Side-chain substitutions in a nanobody directed at a DUF2285 domain

The target was the DUF2285 domain-containing protein of Sandaracinobacter neustonicus.

Target sequence: MVESSPVTLDEPPAAEAITAYDHAHLTLYLQLLDFAQCGGDWQQGVREIFEADPTIDPERSRHVYEAHLARARWISEKGYRGLVSGS

Starting nanobody, numbered sequentially along the chain: EVQLVESGGGLVQPGGSLRLSCAASDYTISGNTMGWYRQAPGKGREFVAAISSGGFTIYADSVKGRFTISRDNSKNTVYLQMNSLRAEDTAVYYCAAFRFGRRLTYYWGQGTQVTVSS

This is the structural model for those sequences.
């Protein structure tokens, strides 16, 4: 099996089950969940987690951040406590 | 340098249980994501489970409901409780430590063999 660097889309594919895209981005999802739980803002998340410059295209960058965080919350088992809702 | 040492593997009957441990040294697991992967002979490594520093968990579909990942930061150790084991769970199980940064970077342990055989 040959692994390649995962491609990051603007939104994770919408599905009722974990997708191949989700499997390729599991670590990113966990980083986002921890980052958001600690009160991190989306600009810092784009810089540190997505390794991108949030000032270049801020509307797109914010959308990418929020879409992946939302997907991460959906697939995470810790989400049962509701703390991942954006505190 | 960074060392991850897995233990708890062995031979078990289908339907049985095992608890794997991963002790880390020269690497503090607190604040970092930890995980388990497995590799059956002749196959690539397969994701099993991961746990974030904040306690969020993700499981491969094939193990969800049967395996539980947990961590004990005070012992610098990660666990994998494996219940309802099946023959297809037979593999070498590797602990993984993930580094936050530009690229995902892994440290791997030496592995512990789990064999599920009747």
């Amino acid at each position: 099996m040959v692994e390649s660097s995962p491609v990051t889309l603007d939104e994770p594919p919408a599905a009722e089950a974990i997708t191949a895209y989700d499997h390729a981005h599991l670590t990113l999802y966990l980083q986002l969940l921890d980052f958001a739980q600690c009160g991190g803002d989306w600009q810092q998340g784009v810089r540190e987690i997505f390794e991108a410059d949030p000032t270049i295209d801020p509307e797109r960058s914010r959308h990418v951040y929020e879409a992946h965080l939302a997907r991460a919350r959906w697939i995470s088992e810790k989400g049962y406590r509701g703390l991942v809702s954006g505190s | 340098e960074v060392q991850l040492v897995e233990s708890g593997g062995g031979l078990v009957q289908p339907g049985g249980s095992l608890r794997l441990s991963c002790a880390a040294s020269d690497y503090t697991i607190s604040g970092n994501t930890m995980g388990w992967y497995r590799q059956a002979p002749g196959k690539g490594r397969e994701f099993v489970a991961a746990i974030s520093s904040g306690g969020f968990t993700i499981y491969a579909d094939s193990v969800k409901g049967r395996f539980t990942i947990s961590r004990d930061n005070s012992k610098n150790t990660v666990y994998l409780q494996m219940n309802s084991l099946r023959a297809e769970d037979t593999a070498v199980y590797y602990c993984a430590a993930f580094r936050f940064g530009r690229r995902l970077t892994y440290y791997w342990g030496q592995g512990t063999q789990v064999t599920v055989s009747s």

However plausible they may seem, all structures and binding effects described here were computed rather than measured.

Step 1. If tested, A50->W should come out far behind the incumbent, at this point the starting design. The binder's A50, in CDR2, only grazed L30 on a helix of the target. With tryptophan there, the complex could no longer be modelled reliably. The likely reason was steric, since the space between this position and the helix may have been too small for a double ring. The substitution was discarded.

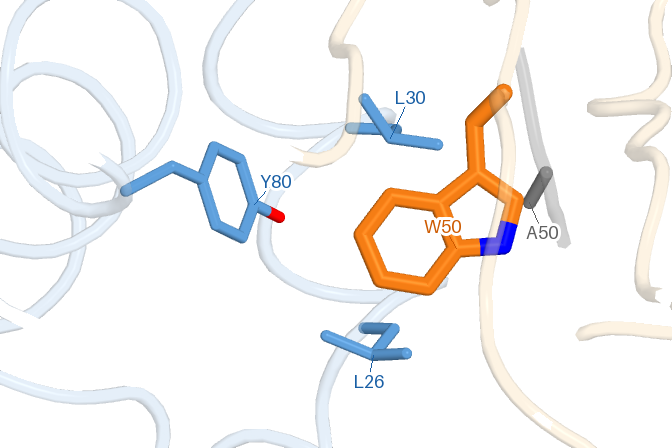
A50->W is shown with the old side chain in gray, the new one in orange and target residues L26, L30 and Y80 in blue. Each close-up shows one of several predicted models, with close polar atoms joined by dashes; some don't hold up in repeat predictions, and the text doesn't count them.

Step 2. Against the target, R102->Q made for a better predicted binder. In CDR3, R102 had rested against the target's loop residue E51 and formed a backbone hydrogen bond with it, whereas Q102 kept no persistent contact with the target. The contacts therefore did not explain the gain, although they suggested that the pairing with E51 was dispensable. The variant became the incumbent.

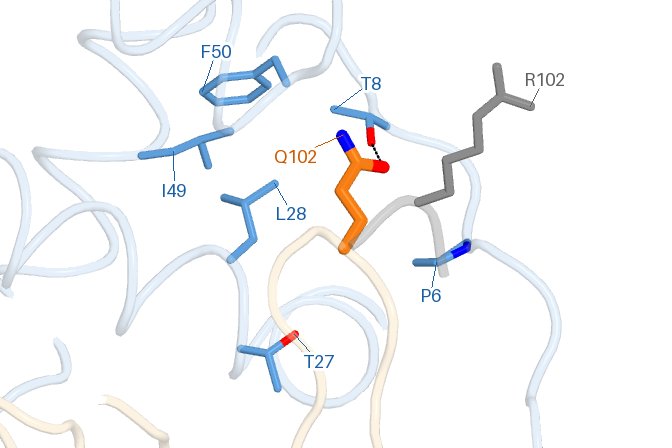
R102->Q is shown with the old binder laid onto the new pose, along with target residues P6, T8, T27, L28, I49 and F50.

Step 3. What A50->V produced, in the model, was tighter binding. Where the binder's alanine had scarcely reached the target's L30, valine sat snugly against it. Two additional methyl groups presumably filled a small gap with nonpolar surface, a natural complement to leucine. Together with step 1, this suggested a cavity that rewarded a modest increase in volume but could not take a large one. V50 was carried forward.

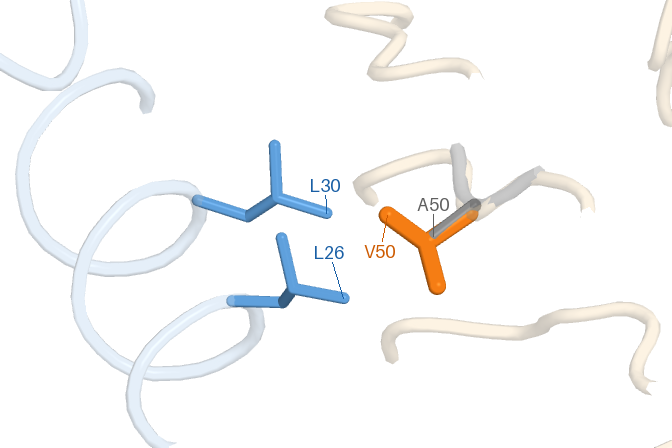
A50->V is shown beside target residues L26 and L30.

Step 4. The Y106->H variant was predicted to perform on par with the incumbent. Y106, in CDR3, had no lasting contact with the target, while histidine formed a hydrogen bond to E3, in a loop near the target's N terminus. The binder's G55 also gained a backbone-to-backbone hydrogen bond with the target's G79, and the binder's F100 lost its contact with the target's T27. Exposed hydrogen bonds often add little because they replace bonds to water, which may have been the case here. Y106 was retained.

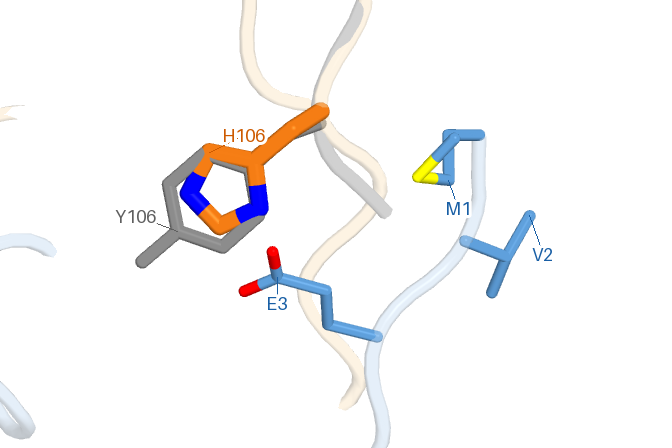
Y106->H is shown beside target residues M1, V2 and E3.

Step 5. For the G54->L variant, binding was expected to be stronger than the incumbent's. G54, in CDR2, had offered only a backbone hydrogen bond to the target's D34. Leucine preserved that bond and laid its side chain across D34 and Q37 of the same helix. Elsewhere, the binder's framework residue D61 came against the target's A17, and the binder's S53 lost a hydrogen bond to D34. The added close contact probably outweighed that loss, for even polar residues have methylene groups on which a leucine can rest. This variant took over as the incumbent.

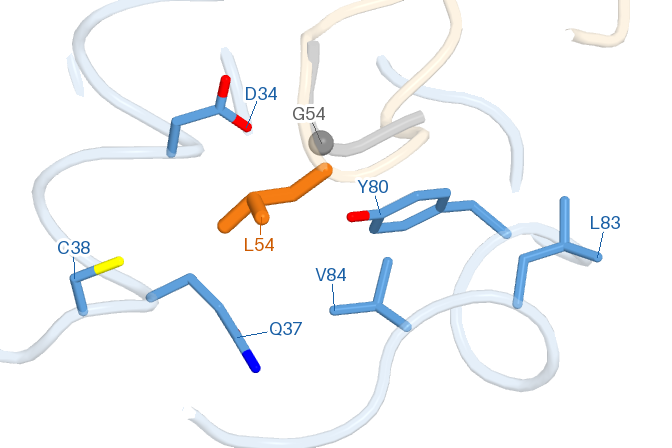
G54->L is shown with target residues D34, Q37, C38, Y80, L83 and V84.

Step 6. The predicted change in binding for I51->Y/Y59->R/G101->K was a large decrease. All three binder residues had been marginal at the interface. In CDR2, I51 brushed the target's L30 and Y59 its I18 and E77, while G101 in CDR3 brushed its Q31 and E51. The variant yielded no dependable model of the complex. A bulky ring and two positive charges had arrived together, so the loss could not be assigned to any one of them, and none was kept.

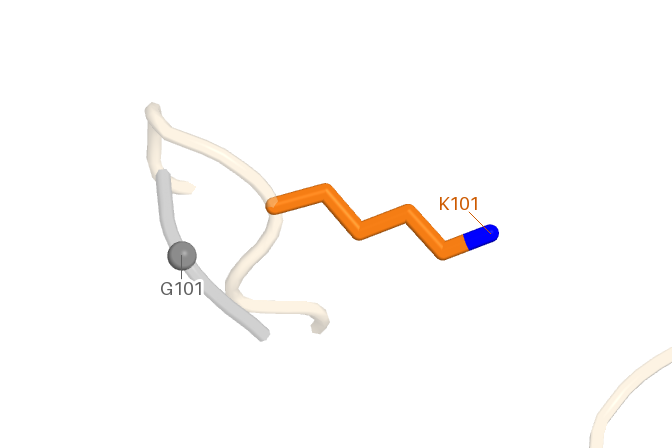
G101->K is shown with the variant laid onto the earlier design's pose, where no target residue is close enough to be drawn.

Step 7. Put to the test, F56->I would be expected to fall far behind the incumbent. The ring of F56, in CDR2, lay against the target's L33 and Q37, which are one helical turn apart. With isoleucine, no convincing binding arrangement emerged. Hydrophobic character alone was evidently insufficient, and a shorter, branched side chain may have been unable to span both residues as the flat ring did. F56 stayed.

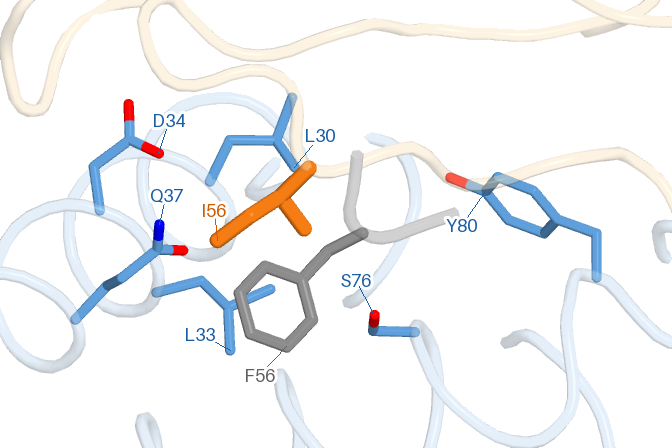
F56->I is shown among target residues L30, L33, D34, Q37, S76 and Y80.

Step 8. F98->P made for an essentially unchanged binder in the prediction. In the incumbent, this CDR3 phenylalanine touched the target's T27 only lightly, and proline made no sustained contact. The binder shifted on the target, so that its R103 met T27 and hydrogen-bonded to the target's Q31, while its Y106 hydrogen-bonded to T27. These new interactions may have compensated for the missing ring, or the ring may have contributed little to begin with. The substitution was not adopted.

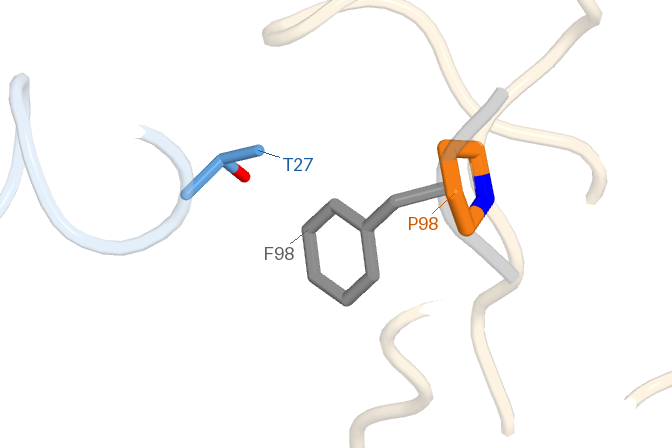
F98->P is shown beside the target's T27.

Step 9. What F56->W produced was about the same predicted binding. Like the phenylalanine, tryptophan leaned on the target's L33, but it engaged the target's Q37 through a hydrogen bond and extended to E77 and K78. The binder settled in a shifted position, with its T57 hydrogen-bonded to the backbone of the target's E77 and its D61 against the target's I18. A second aromatic residue thus served where isoleucine had not, which pointed to the importance of a broad, flat face. The extra contacts brought no clear advantage, and the incumbent stood.

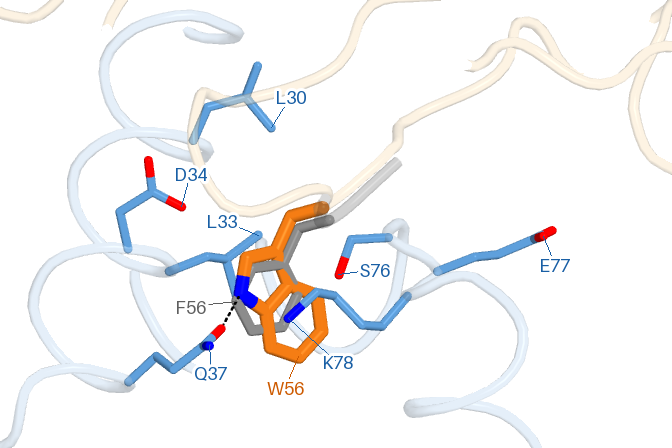
F56->W is shown among target residues L30, L33, D34, Q37, S76, E77 and K78.

Step 10. In the calculations, the L54->D variant performed far worse than the incumbent. The binder's L54 had covered the target's D34 and Q37 while bonding to D34 through its backbone, and with aspartate no trustworthy complex was found. Lost leucine contacts were unlikely to be the whole cause, because glycine had been tolerated here. More probably, a carboxylate placed beside D34 was repelled by it and disturbed the surrounding hydrogen bonds. L54 was kept.

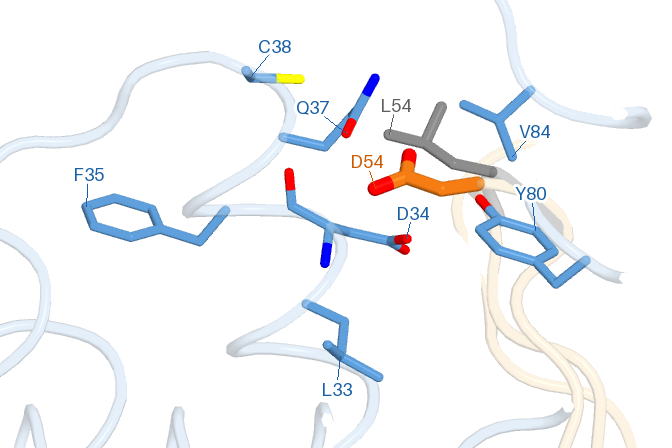
L54->D is shown with the variant laid onto the earlier design's pose, near target residues L33, D34, F35, Q37, C38, Y80 and V84.

Step 11. For the F56->D variant, the expectation was much weaker binding than the incumbent's. The ring that had covered the target's L33 and Q37 was gone, and the binder could not be placed with any certainty. Aspartate is short and costly to strip of water, which makes it a poor partner for leucine. Its charge, close to the target's D34, may have added to the penalty. The variant was set aside.

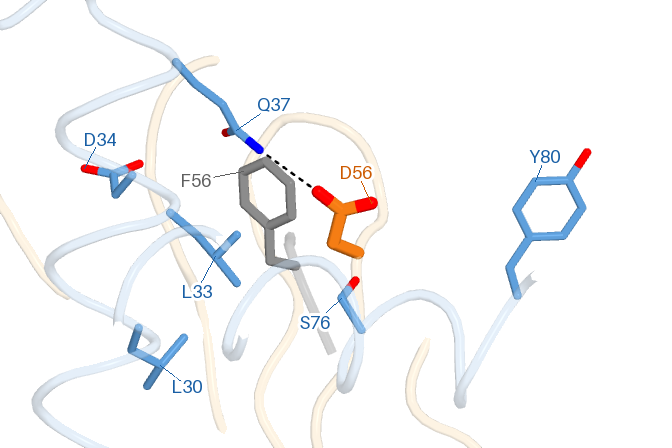
F56->D is shown among target residues L30, L33, D34, Q37, S76 and Y80.

Step 12. The computed effect of F56->S on binding was a steep decline. Serine, being small and uncharged, should introduce neither crowding nor repulsion, yet the model again gave no well-defined complex. The simplest inference was that losing the ring's contact with the target's L33 and Q37 was damaging in itself. The incumbent was unchanged.

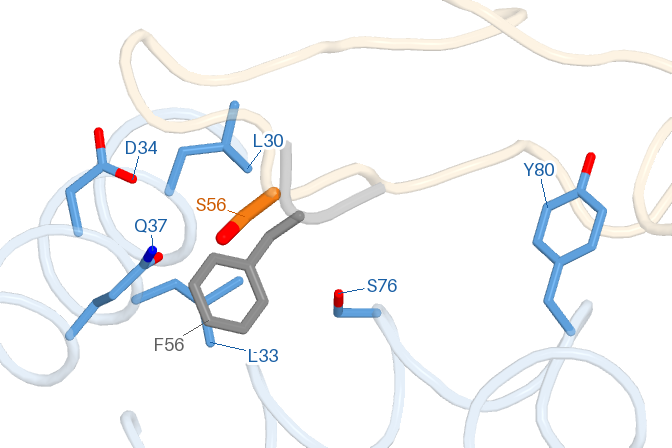
F56->S is shown with target residues L30, L33, D34, Q37, S76 and Y80.

Step 13. If tested, F100->Y should come out roughly level with the incumbent. Both rings, at this CDR3 position, rested on the target's helical residue Q31. The added hydroxyl gained no hydrogen bond to the target and apparently caused no obstruction, so the two side chains seemed to do the same work. F100 remained for the next step.

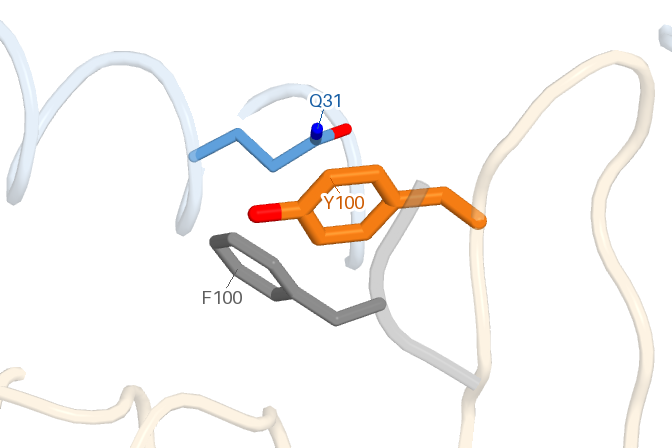
F100->Y is shown beside the target's Q31.

Step 14. Against the target, F56->K made for a far worse predicted binder. The phenylalanine's contacts with the target's L33 and Q37 gave way to a complex too uncertain to interpret. Lysine has length and several methylene groups, but its flexible chain and charged tip were presumably no substitute for a rigid face. Since both charges had now fared badly here, the absence of a ring was the more economical explanation. The substitution was rejected.

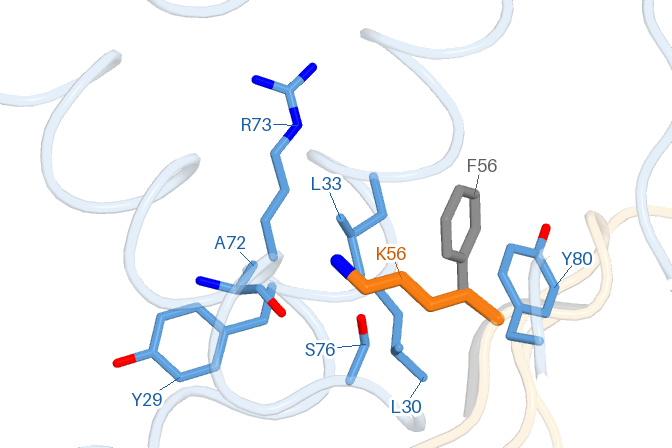
F56->K is shown with the variant laid onto the earlier design's pose, near target residues Y29, L30, L33, A72, R73, S76 and Y80.

Step 15. What S52->V produced, by prediction, was much weaker binding. S52, in CDR2, both nestled against the target's L30 and hydrogen-bonded to its D34. With valine, no credible docking was obtained. Valine has no hydroxyl to offer the carboxylate and also adds a branch next to the backbone, so either the lost bond or crowding could have been responsible. The serine was retained.

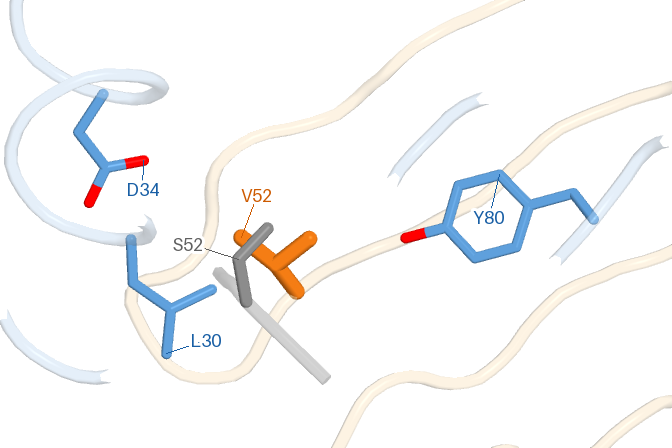
S52->V is shown beside target residues L30, D34 and Y80.

Step 16. The T33->P/T57->V/F100->L variant was predicted to perform better than the incumbent. In CDR1, the binder's T33 had pressed against the target's L30, which proline only skimmed. In CDR2, V57 kept the threonine's backbone-to-backbone hydrogen bond with the target's loop residue E77 and added close contact with it. In CDR3, L100 lay on the target's Q31 as phenylalanine had. The fuller fit at E77 was one possible source of the gain, and a CDR1 stiffened by proline another, but none of these substitutions was examined alone. All three were carried forward.

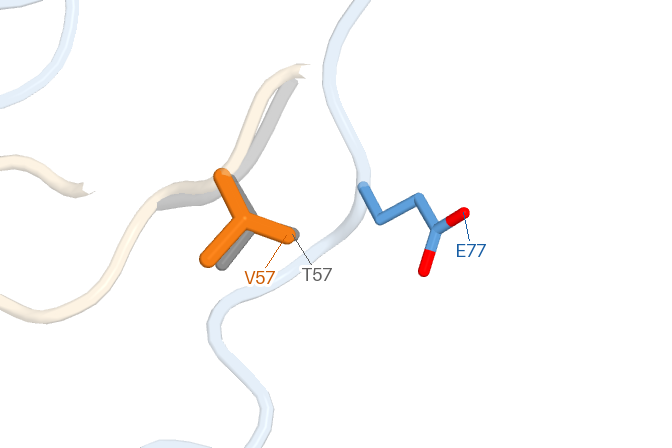
T57->V is shown beside the target's E77.

Step 17. For the S52->T variant, binding was expected to be far weaker than the incumbent's. Threonine retained a hydroxyl that could in principle have reproduced the serine's bond to the target's D34, yet no reliable complex was modelled. Threonine and valine share a branch at the beta carbon, so the two results together suggested that there was no room for an extra methyl group between the target's L30 and D34. S52 was kept.

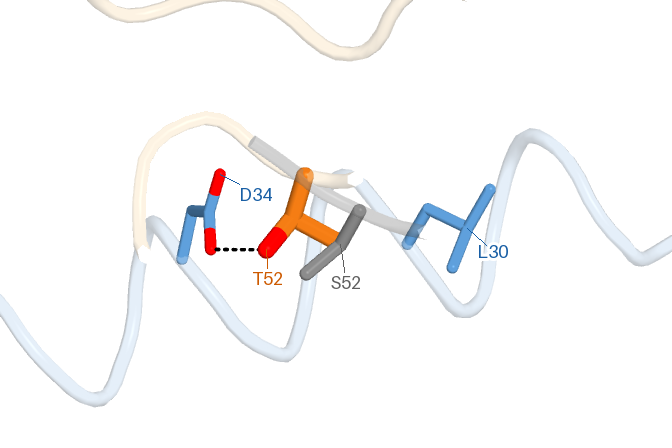
S52->T is shown beside target residues L30 and D34.

The best design overall was the incumbent from step 16, which differed from the start by T33->P/A50->V/G54->L/T57->V/F100->L/R102->Q. It was predicted to bind far better than the starting nanobody, and its interface was modelled with confidence.

Final sequence: EVQLVESGGGLVQPGGSLRLSCAASDYTISGNPMGWYRQAPGKGREFVAVISSLGFVIYADSVKGRFTISRDNSKNTVYLQMNSLRAEDTAVYYCAAFRLGQRLTYYWGQGTQVTVSS

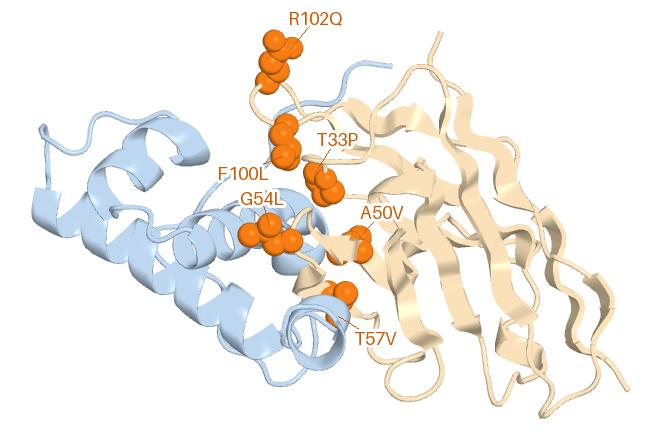
The whole final complex is shown with the target in pale blue, the binder in pale orange and the side chains that differ from the start as orange spheres.

The predictions favored an interface carried chiefly by CDR2, set against the target's helical surface from L26 to Q37. The target's D34 called for hydrogen bonds from the binder's S52 and the backbone of residues 53 and 54. Around these, the preferred binder residues were a compact valine at 50 against the target's L30, a leucine at 54 over its D34 and Q37, and an aromatic ring, phenylalanine or tryptophan, at 56 against its L33.

In the final model, the binder's I58 added a hydrophobic contact spanning the target's L26, Y29, L30, I75 and S76, while V57 and Y59 held the target's E77. From the framework, F47 met the target's I18, H23 and L26, and D61 engaged its A17 and the backbone of I18. CDR3 was more permissive, with F98 and L104 on the target's T27, leucine or an aromatic residue at 100 on its Q31, and glutamine preferred to arginine at 102. On the binder, the predictions argued against great bulk at 50, branching at 52, a negative charge at 54, loss of the ring at 56, and the combination I51->Y/Y59->R/G101->K.